Mutating a nanobody against a DsrE/DsrF-like protein

The target is a DsrE/DsrF-like family protein from Candidatus Lokiarchaeota, possibly a single domain of it. The binder is a 122-residue nanobody.

Target sequence: MESVLVMCNSGPFGTNSTYESIRLGSGFMGLGEDINCKILFYGDAVLSVKKNLNSGKIGMDSFEEGLEMADLSELPIIVIEEDLITRGMTTRDLFEFEDCPIQVIKENQLGEIMTQFDAVFQM

Starting binder sequence: QVQLVESGGGSVQPGGSLRLSCVVSGYTSSIAFMGWFRQVPGKGLEWVSGIIRSDGDTYYADSVKGRFTISQDNAKNTVYLQMNSLKPEDTAMYYCAALQVRSGRSSIDLYWGKGTQVTVSS

Numbering runs sequentially along each chain, not by an antibody scheme. The target's site combines a helical face (Glu20, Arg23, Leu24, Gly27, Phe28, Leu31), strand residues Ala119 and Phe121, and loop residues including Ser3, Asp34, Ile35, Asp118 and Met123.

All structures and binding effects here are model predictions, and experiments might show otherwise. Every mutation is in the binder, and each mutant is built on and compared with the reference, the best design so far.

1. Put simply, p.Tyr59Leu + p.Ser106Ile is predicted to make the binder stick much less tightly. In the reference, CDR2 Tyr59 lies against target Arg23 and Leu24, and the backbone of CDR3 Ser106 hydrogen-bonds to target Ser3. The mutant has no reliable placement. Leucine may cover the helix less well than a flat ring, though either mutation could be responsible.

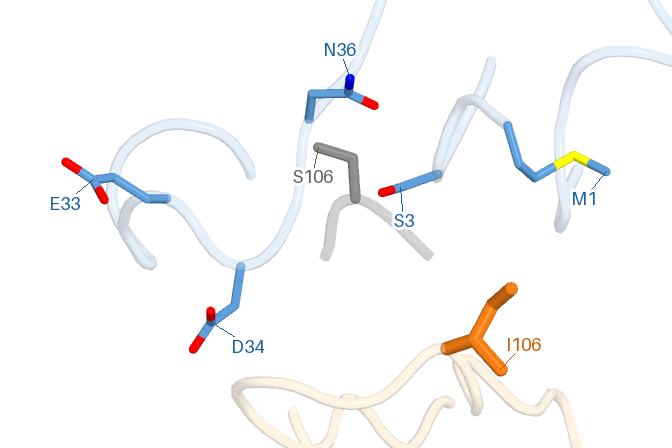
p.Ser106Ile overlaid on the reference pose near target Ser3 and Asp34, with the old side chain gray, the new one orange and target residues blue. In every panel, a dashed line is a polar contact in that particular model; the text counts only contacts that most of the models share.

2. Swapped into the reference, p.Val101Lys + p.Ser107Gly + p.Leu110Gln boosts predicted binding. All lie in CDR3. Lys101 keeps valine's contact with target Ile35 and hydrogen-bonds to the target Leu31 backbone. Gln110 bonds to the target Asp118 backbone and rests on Ala119, which leucine only grazed. Binder Arg102 gains a salt bridge to target Asp118. These polar gains seem to outweigh lost hydrogen bonds from binder positions 62, 104 and 107. This mutant becomes the reference.

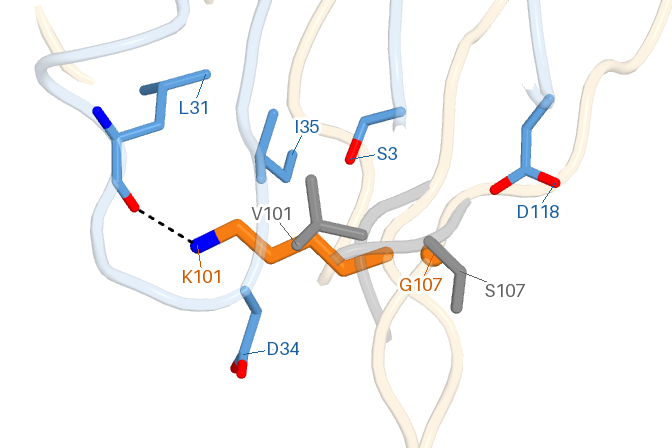
p.Val101Lys and p.Ser107Gly near target Ser3, Leu31, Asp34, Ile35 and Asp118.

3. Judged against the reference, p.Phe33Leu + p.Thr58Ala confers greatly diminished binding in the model. CDR1 Phe33 normally nestles among target Leu24, Phe28 and Phe121, while CDR2 Thr58 hydrogen-bonds to target Arg23 through its backbone. No dependable complex emerges. Alanine could still make a backbone bond, so suspicion falls more on the lost ring.

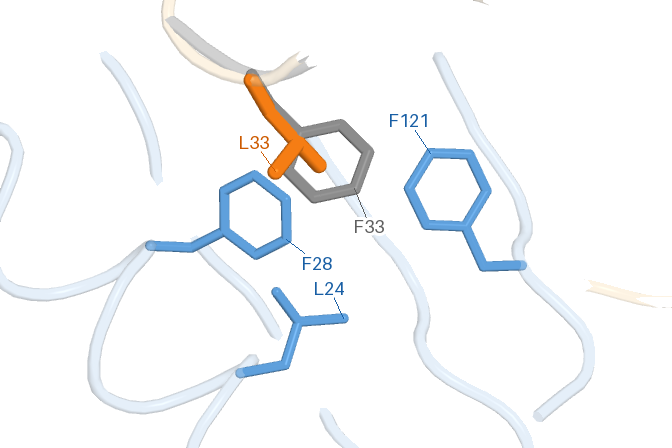
p.Phe33Leu overlaid on the reference pose beside target Leu24, Phe28 and Phe121.

4. For the p.Phe33Ile + p.Lys101Thr mutant, the predicted strength of binding shrinks sharply. Its position on the target is uncertain. Branched isoleucine may fit poorly where Phe33 meets the target's aromatic rings, and threonine is probably too short for Lys101's bond to the target Leu31 backbone.

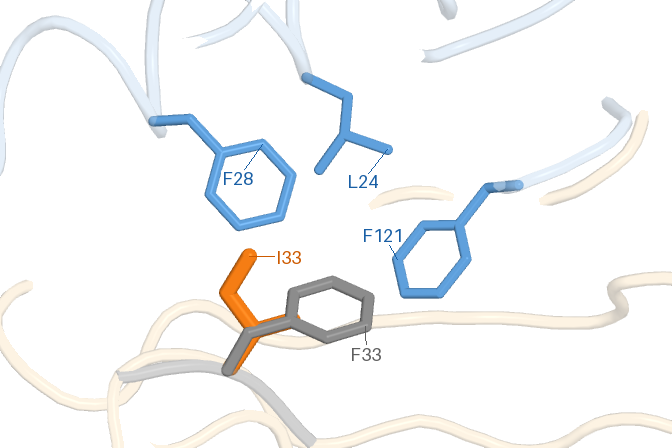
p.Phe33Ile overlaid on the reference pose, with target Leu24, Phe28 and Phe121.

5. p.Ile52Val + p.Gly107Pro versus the reference: much weaker, as modelled. CDR2 Ile52 covers target Gly27 and Leu31, whereas Gly107 only skims target Ser3, Asp34 and Asp118. The mutant cannot be placed with confidence. Valine shortens the reach toward the helix and proline restricts the CDR3 backbone, and either might matter.

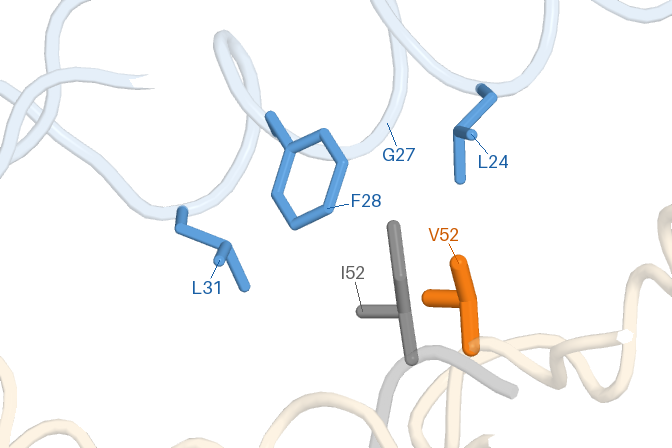
p.Ile52Val facing target Leu24, Gly27, Phe28 and Leu31.

6. Annotation for the binder: p.Ala32Ile + p.Met34Val is predicted to make it bind better. In CDR1, Ala32 hardly reaches target Leu31 and Ile35, but isoleucine sits against both, plausibly filling a hydrophobic gap. Binder position 34 makes no lasting target contact before or after, so any contribution is probably indirect. Binder Lys101 trades its bond to the target Leu31 backbone for a salt bridge to target Asp34. Both mutations pass into the new reference.

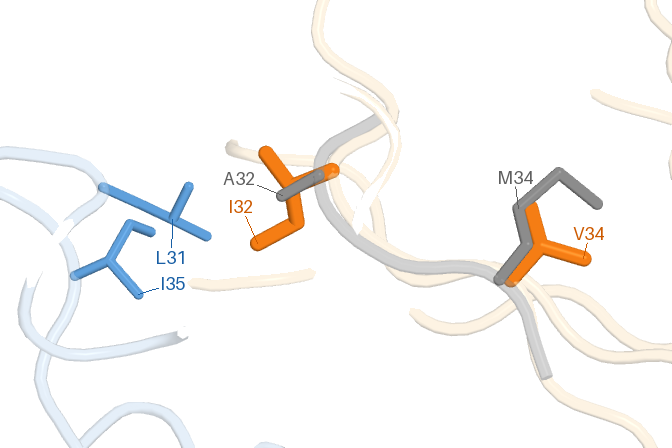
p.Ala32Ile and p.Met34Val, shown with target Leu31 and Ile35.

7. Put simply, p.Tyr59Gln + p.Leu99Val + p.Gly107His is expected to loosen the binder's hold greatly. In the current reference, Tyr59 spans target Glu20, Arg23 and Leu24, CDR3 Leu99 meets target Phe28, Ala119 and Phe121, and Gly107 brushes target Asp118. No trustworthy pose results. Glutamine and valine both offer less nonpolar surface, and histidine may crowd the loop.

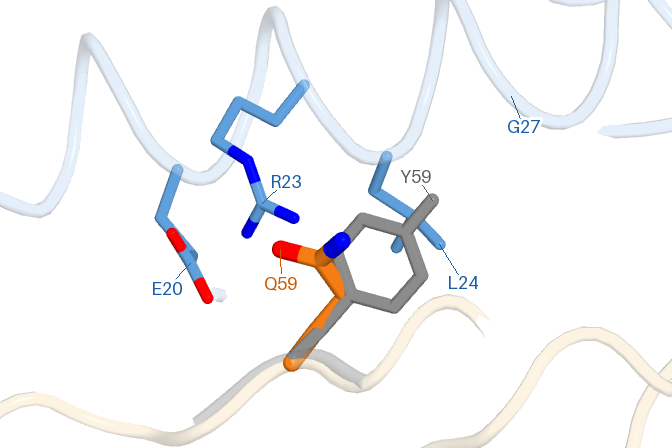
p.Tyr59Gln overlaid on the reference pose along target Glu20, Arg23 and Leu24.

8. Swapped into the reference, p.Phe33Tyr + p.Ser54Val does not appreciably alter predicted binding. Tyr33 keeps phenylalanine's contacts with target Leu24, Phe28 and Phe121, suggesting that this patch accepts the same ring with an added hydroxyl. CDR2 Val54, like serine, only grazes target Leu31. Neither mutation is carried forward.

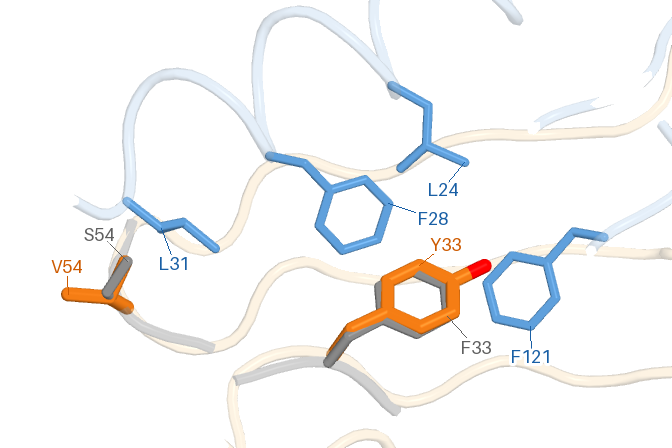
p.Phe33Tyr and p.Ser54Val with target Leu24, Phe28, Leu31 and Phe121.

9. Judged against the reference, p.Ile32Asp + p.Phe33Tyr + p.Arg102Thr confers far poorer predicted binding. The model settles on no clear arrangement. Tyr33 is tolerated in mutant 8, which points toward the other mutations. Aspartate puts a charge where Ile32 meets the target's nonpolar Leu31 and Ile35, and threonine cannot replace CDR3 Arg102's salt bridge to target Asp118.

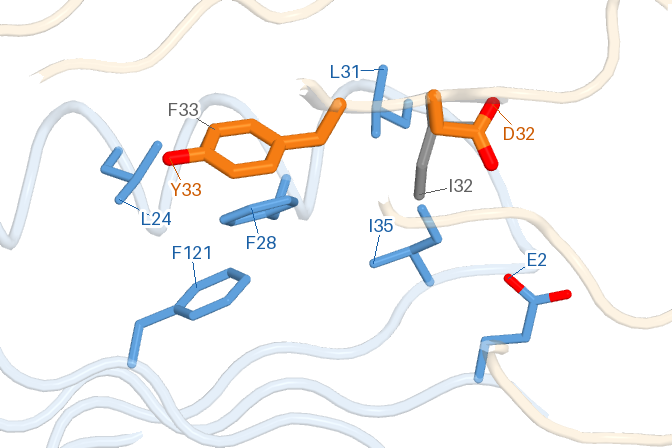
p.Phe33Tyr and p.Ile32Asp near target Phe28, Leu31, Ile35 and Phe121.

10. For the p.Phe33Val + p.Lys101Ala mutant, computed binding strength falls steeply. Its docking is unresolved. Valine probably leaves empty space among target Leu24, Phe28 and Phe121. Alanine removes both the charge that pairs Lys101 with target Asp34 and most of the chain that lies along target Ile35.

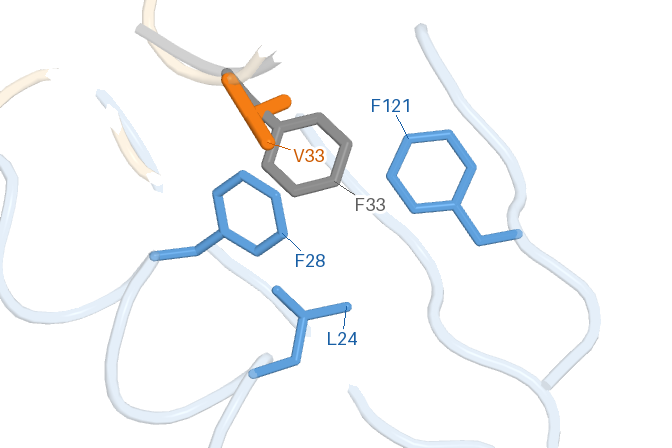
p.Phe33Val overlaid on the reference pose next to target Leu24, Phe28 and Phe121.

11. p.Phe33Trp + p.Tyr59Trp + p.Leu99Arg versus the reference: far weaker by prediction. No convincing pose remains. The tryptophans may be too large for the places that Phe33 and Tyr59 occupy around target Leu24, while arginine brings a charge to Leu99's site beside target Phe28 and Phe121. That charge alone could explain the loss, so tryptophan is not ruled out.

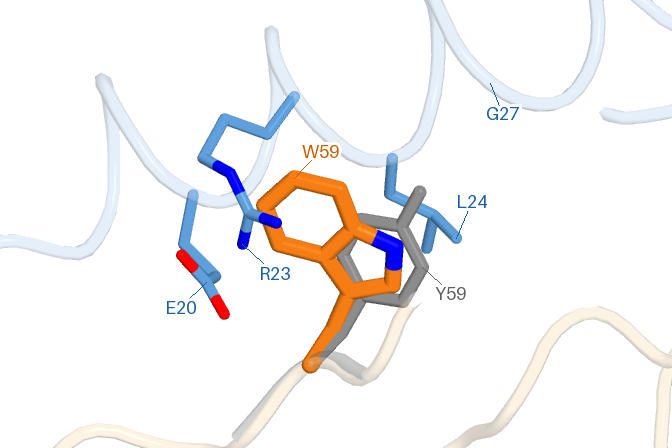
p.Tyr59Trp overlaid on the reference pose by target Glu20, Arg23 and Leu24.

12. Annotation for the binder: p.Ile32Leu + p.Ile52Phe + p.Ile108Leu is predicted to make it bind much worse. Leu32 still meets target Leu31 and Ile35, and Phe52 adds target Leu24 and Phe28 to isoleucine's contacts. CDR3 Leu108 keeps its hold on target Ser3 and Asp118 and adds Ile35. Binder Asp57 even gains a salt bridge to target Arg23. However, binder Tyr59 and Tyr60 lose target Glu20, and binder Asp62 loses its bond to the target Asn16 backbone. The bulkier Phe52 may displace this edge of the interface, but the contacts do not fully explain so large a drop.

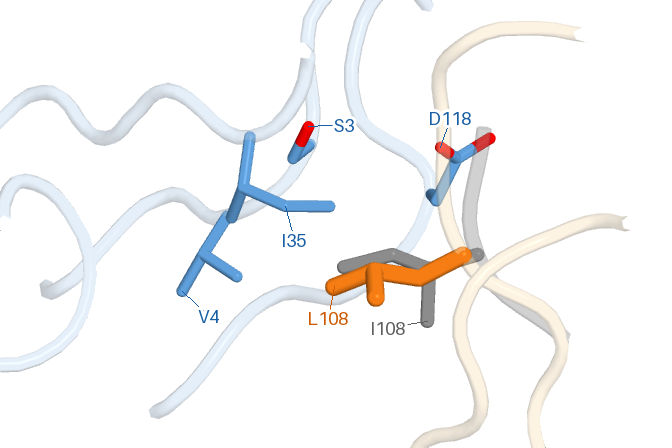
p.Ile108Leu among target Ser3, Val4, Ile35 and Asp118.

13. Put simply, p.Ile52Tyr + p.Gln110Phe gives a much looser predicted grip. The binding mode is left in doubt. Tyrosine may be too bulky where Ile52 lies over target Gly27 and Leu31, and phenylalanine lacks the amide with which Gln110 bonds to the target Asp118 backbone.

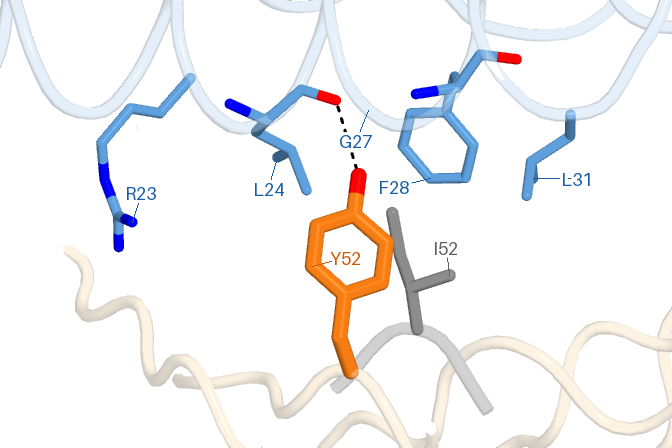
p.Ile52Tyr opposite target Leu24, Gly27, Phe28 and Leu31.

14. Swapped into the reference, p.Phe33Met + p.Ile108Ser severely impairs modelled binding. No well-supported complex is found. Methionine is hydrophobic but offers no ring to target Phe28 and Phe121. Serine could keep Ile108's backbone bond to target Asp118, yet has little bulk to lay against target Ser3 and Asp118.

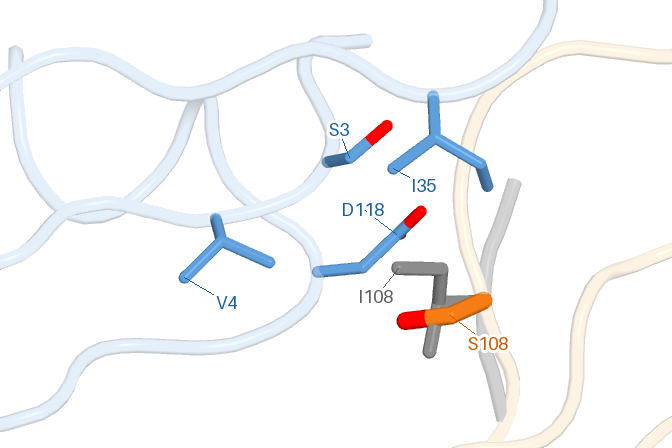
p.Ile108Ser overlaid on the reference pose near target Ser3, Ile35 and Asp118.

15. Judged against the reference, p.Ser30Gly + p.Ser54Val + p.Ser106Arg confers diminished predicted binding. CDR1 position 30 stays clear of the target, and Val54 now rests on target Leu31. Unlike serine, which has no persistent contact in this reference, Arg106 bonds to the target Met1 backbone and forms a salt bridge to Asp118. Binder Lys101 also pairs with target Glu2. Meanwhile, binder Leu99 loses target Phe28 and Ala119, and binder Ile52 moves from target Leu31 to Leu24. New charge pairs at the rim apparently do not repay disturbed central packing.

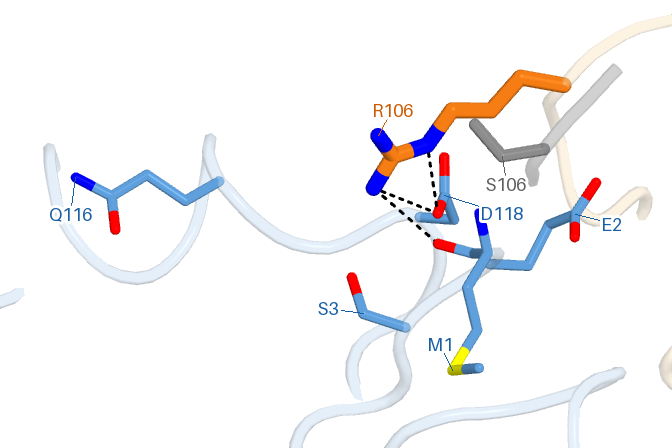
p.Ser106Arg near target Met1, Glu2 and Asp118, with the reference binder laid onto the mutant's pose.

16. For the p.Ser54Lys + p.Tyr59Met mutant, expected binding strength drops greatly. Lys54 leans on target Leu31, which serine scarcely reached, but Met59 keeps only target Leu24 and gives up Glu20 and Arg23. Binder Leu99 loses target Ala119, and binder Gln110 its bond to target Asp118. Gains elsewhere, including a salt bridge from binder Lys65 to target Glu20, fall short. Tyrosine's broad ring may help hold the whole interface in register.

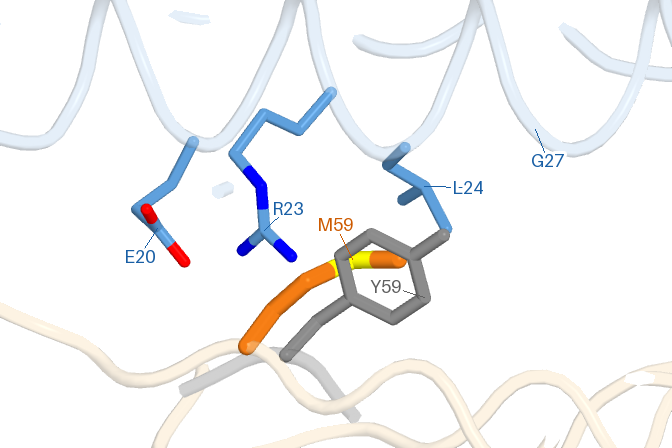
p.Tyr59Met alongside target Glu20, Arg23, Leu24 and Gly27.

17. p.Ile32Glu + p.Leu99Trp versus the reference: much weaker, as computed. The model cannot seat the mutant reliably. Glutamate brings a charge to Ile32's place against target Leu31 and Ile35, and tryptophan may overfill the space Leu99 takes between target Phe28, Ala119 and Phe121.

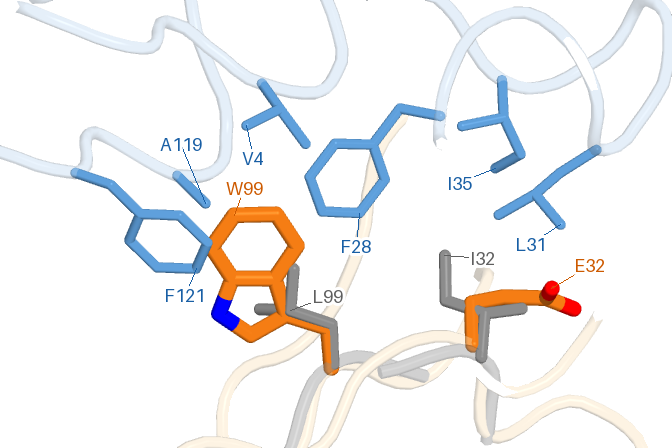
p.Leu99Trp and p.Ile32Glu overlaid on the reference pose near target Phe28, Leu31, Ile35 and Phe121.

18. Annotation for the binder: p.Ile32Ser + p.Thr58Ala + p.Leu99Ile is expected to make it bind far worse. Its orientation is undetermined. Serine probably forfeits the packing on target Leu31 and Ile35, and isoleucine branches earlier than leucine, which may suit target Phe28 and Phe121 poorly. Thr58 bonds to target Arg23 through its backbone, so alanine's role is unclear.

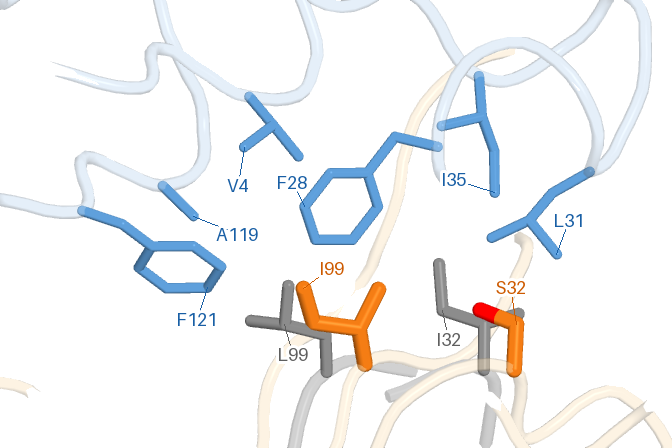
p.Leu99Ile and p.Ile32Ser with target Phe28, Leu31, Ile35 and Phe121.

The best design overall is mutant 6, which carries p.Ala32Ile + p.Met34Val + p.Val101Lys + p.Ser107Gly + p.Leu110Gln. It is predicted to bind far better than the starting nanobody, with moderate confidence in the modelled interface.

Final binder sequence: QVQLVESGGGSVQPGGSLRLSCVVSGYTSSIIFVGWFRQVPGKGLEWVSGIIRSDGDTYYADSVKGRFTISQDNAKNTVYLQMNSLKPEDTAMYYCAALQKRSGRSGIDQYWGKGTQVTVSS

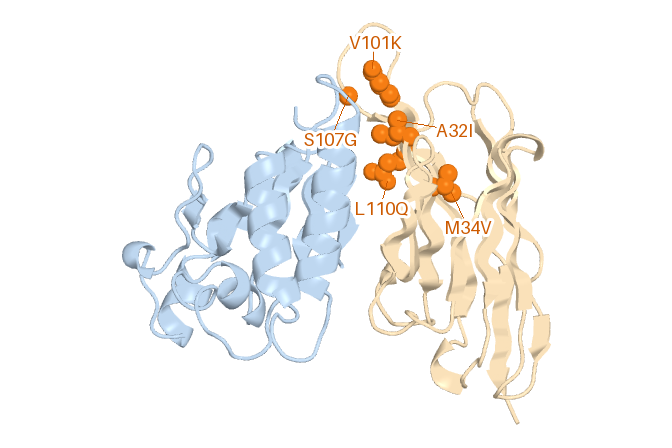
The whole final complex, with the target pale blue, the binder pale orange and side chains that differ from the start as orange spheres.

Because every mutant combines mutations, preferences at single positions are inferences. At the center, the predictions favor closely fitted hydrophobic side chains on the binder: phenylalanine or tyrosine at 33 against target Leu24, Phe28 and Phe121; isoleucine at 32 against target Leu31 and Ile35; isoleucine at 52 over target Gly27 and Leu31; and leucine at 99 against target Phe28, Ala119 and Phe121. Binder Tyr59 covers target Glu20, Arg23 and Leu24. Framework Phe37 and Trp47, never varied, meet target Phe121 and Met123.

At the rim, the predictions favor long polar side chains: binder Lys101 for target Asp34, and binder Arg102 and Gln110 for target Asp118, with binder Ile108 packed alongside and glycine at 107. Hydrogen bonds from binder Thr58, Tyr60 and Asp62 hold the other edge at target Arg23, Glu20 and Asn16.

The predictions argue against losing the ring at binder position 33 or 59, placing polar or charged groups at 32 or 99, resizing 52 or 99, and adding new contacts at the cost of the existing fit.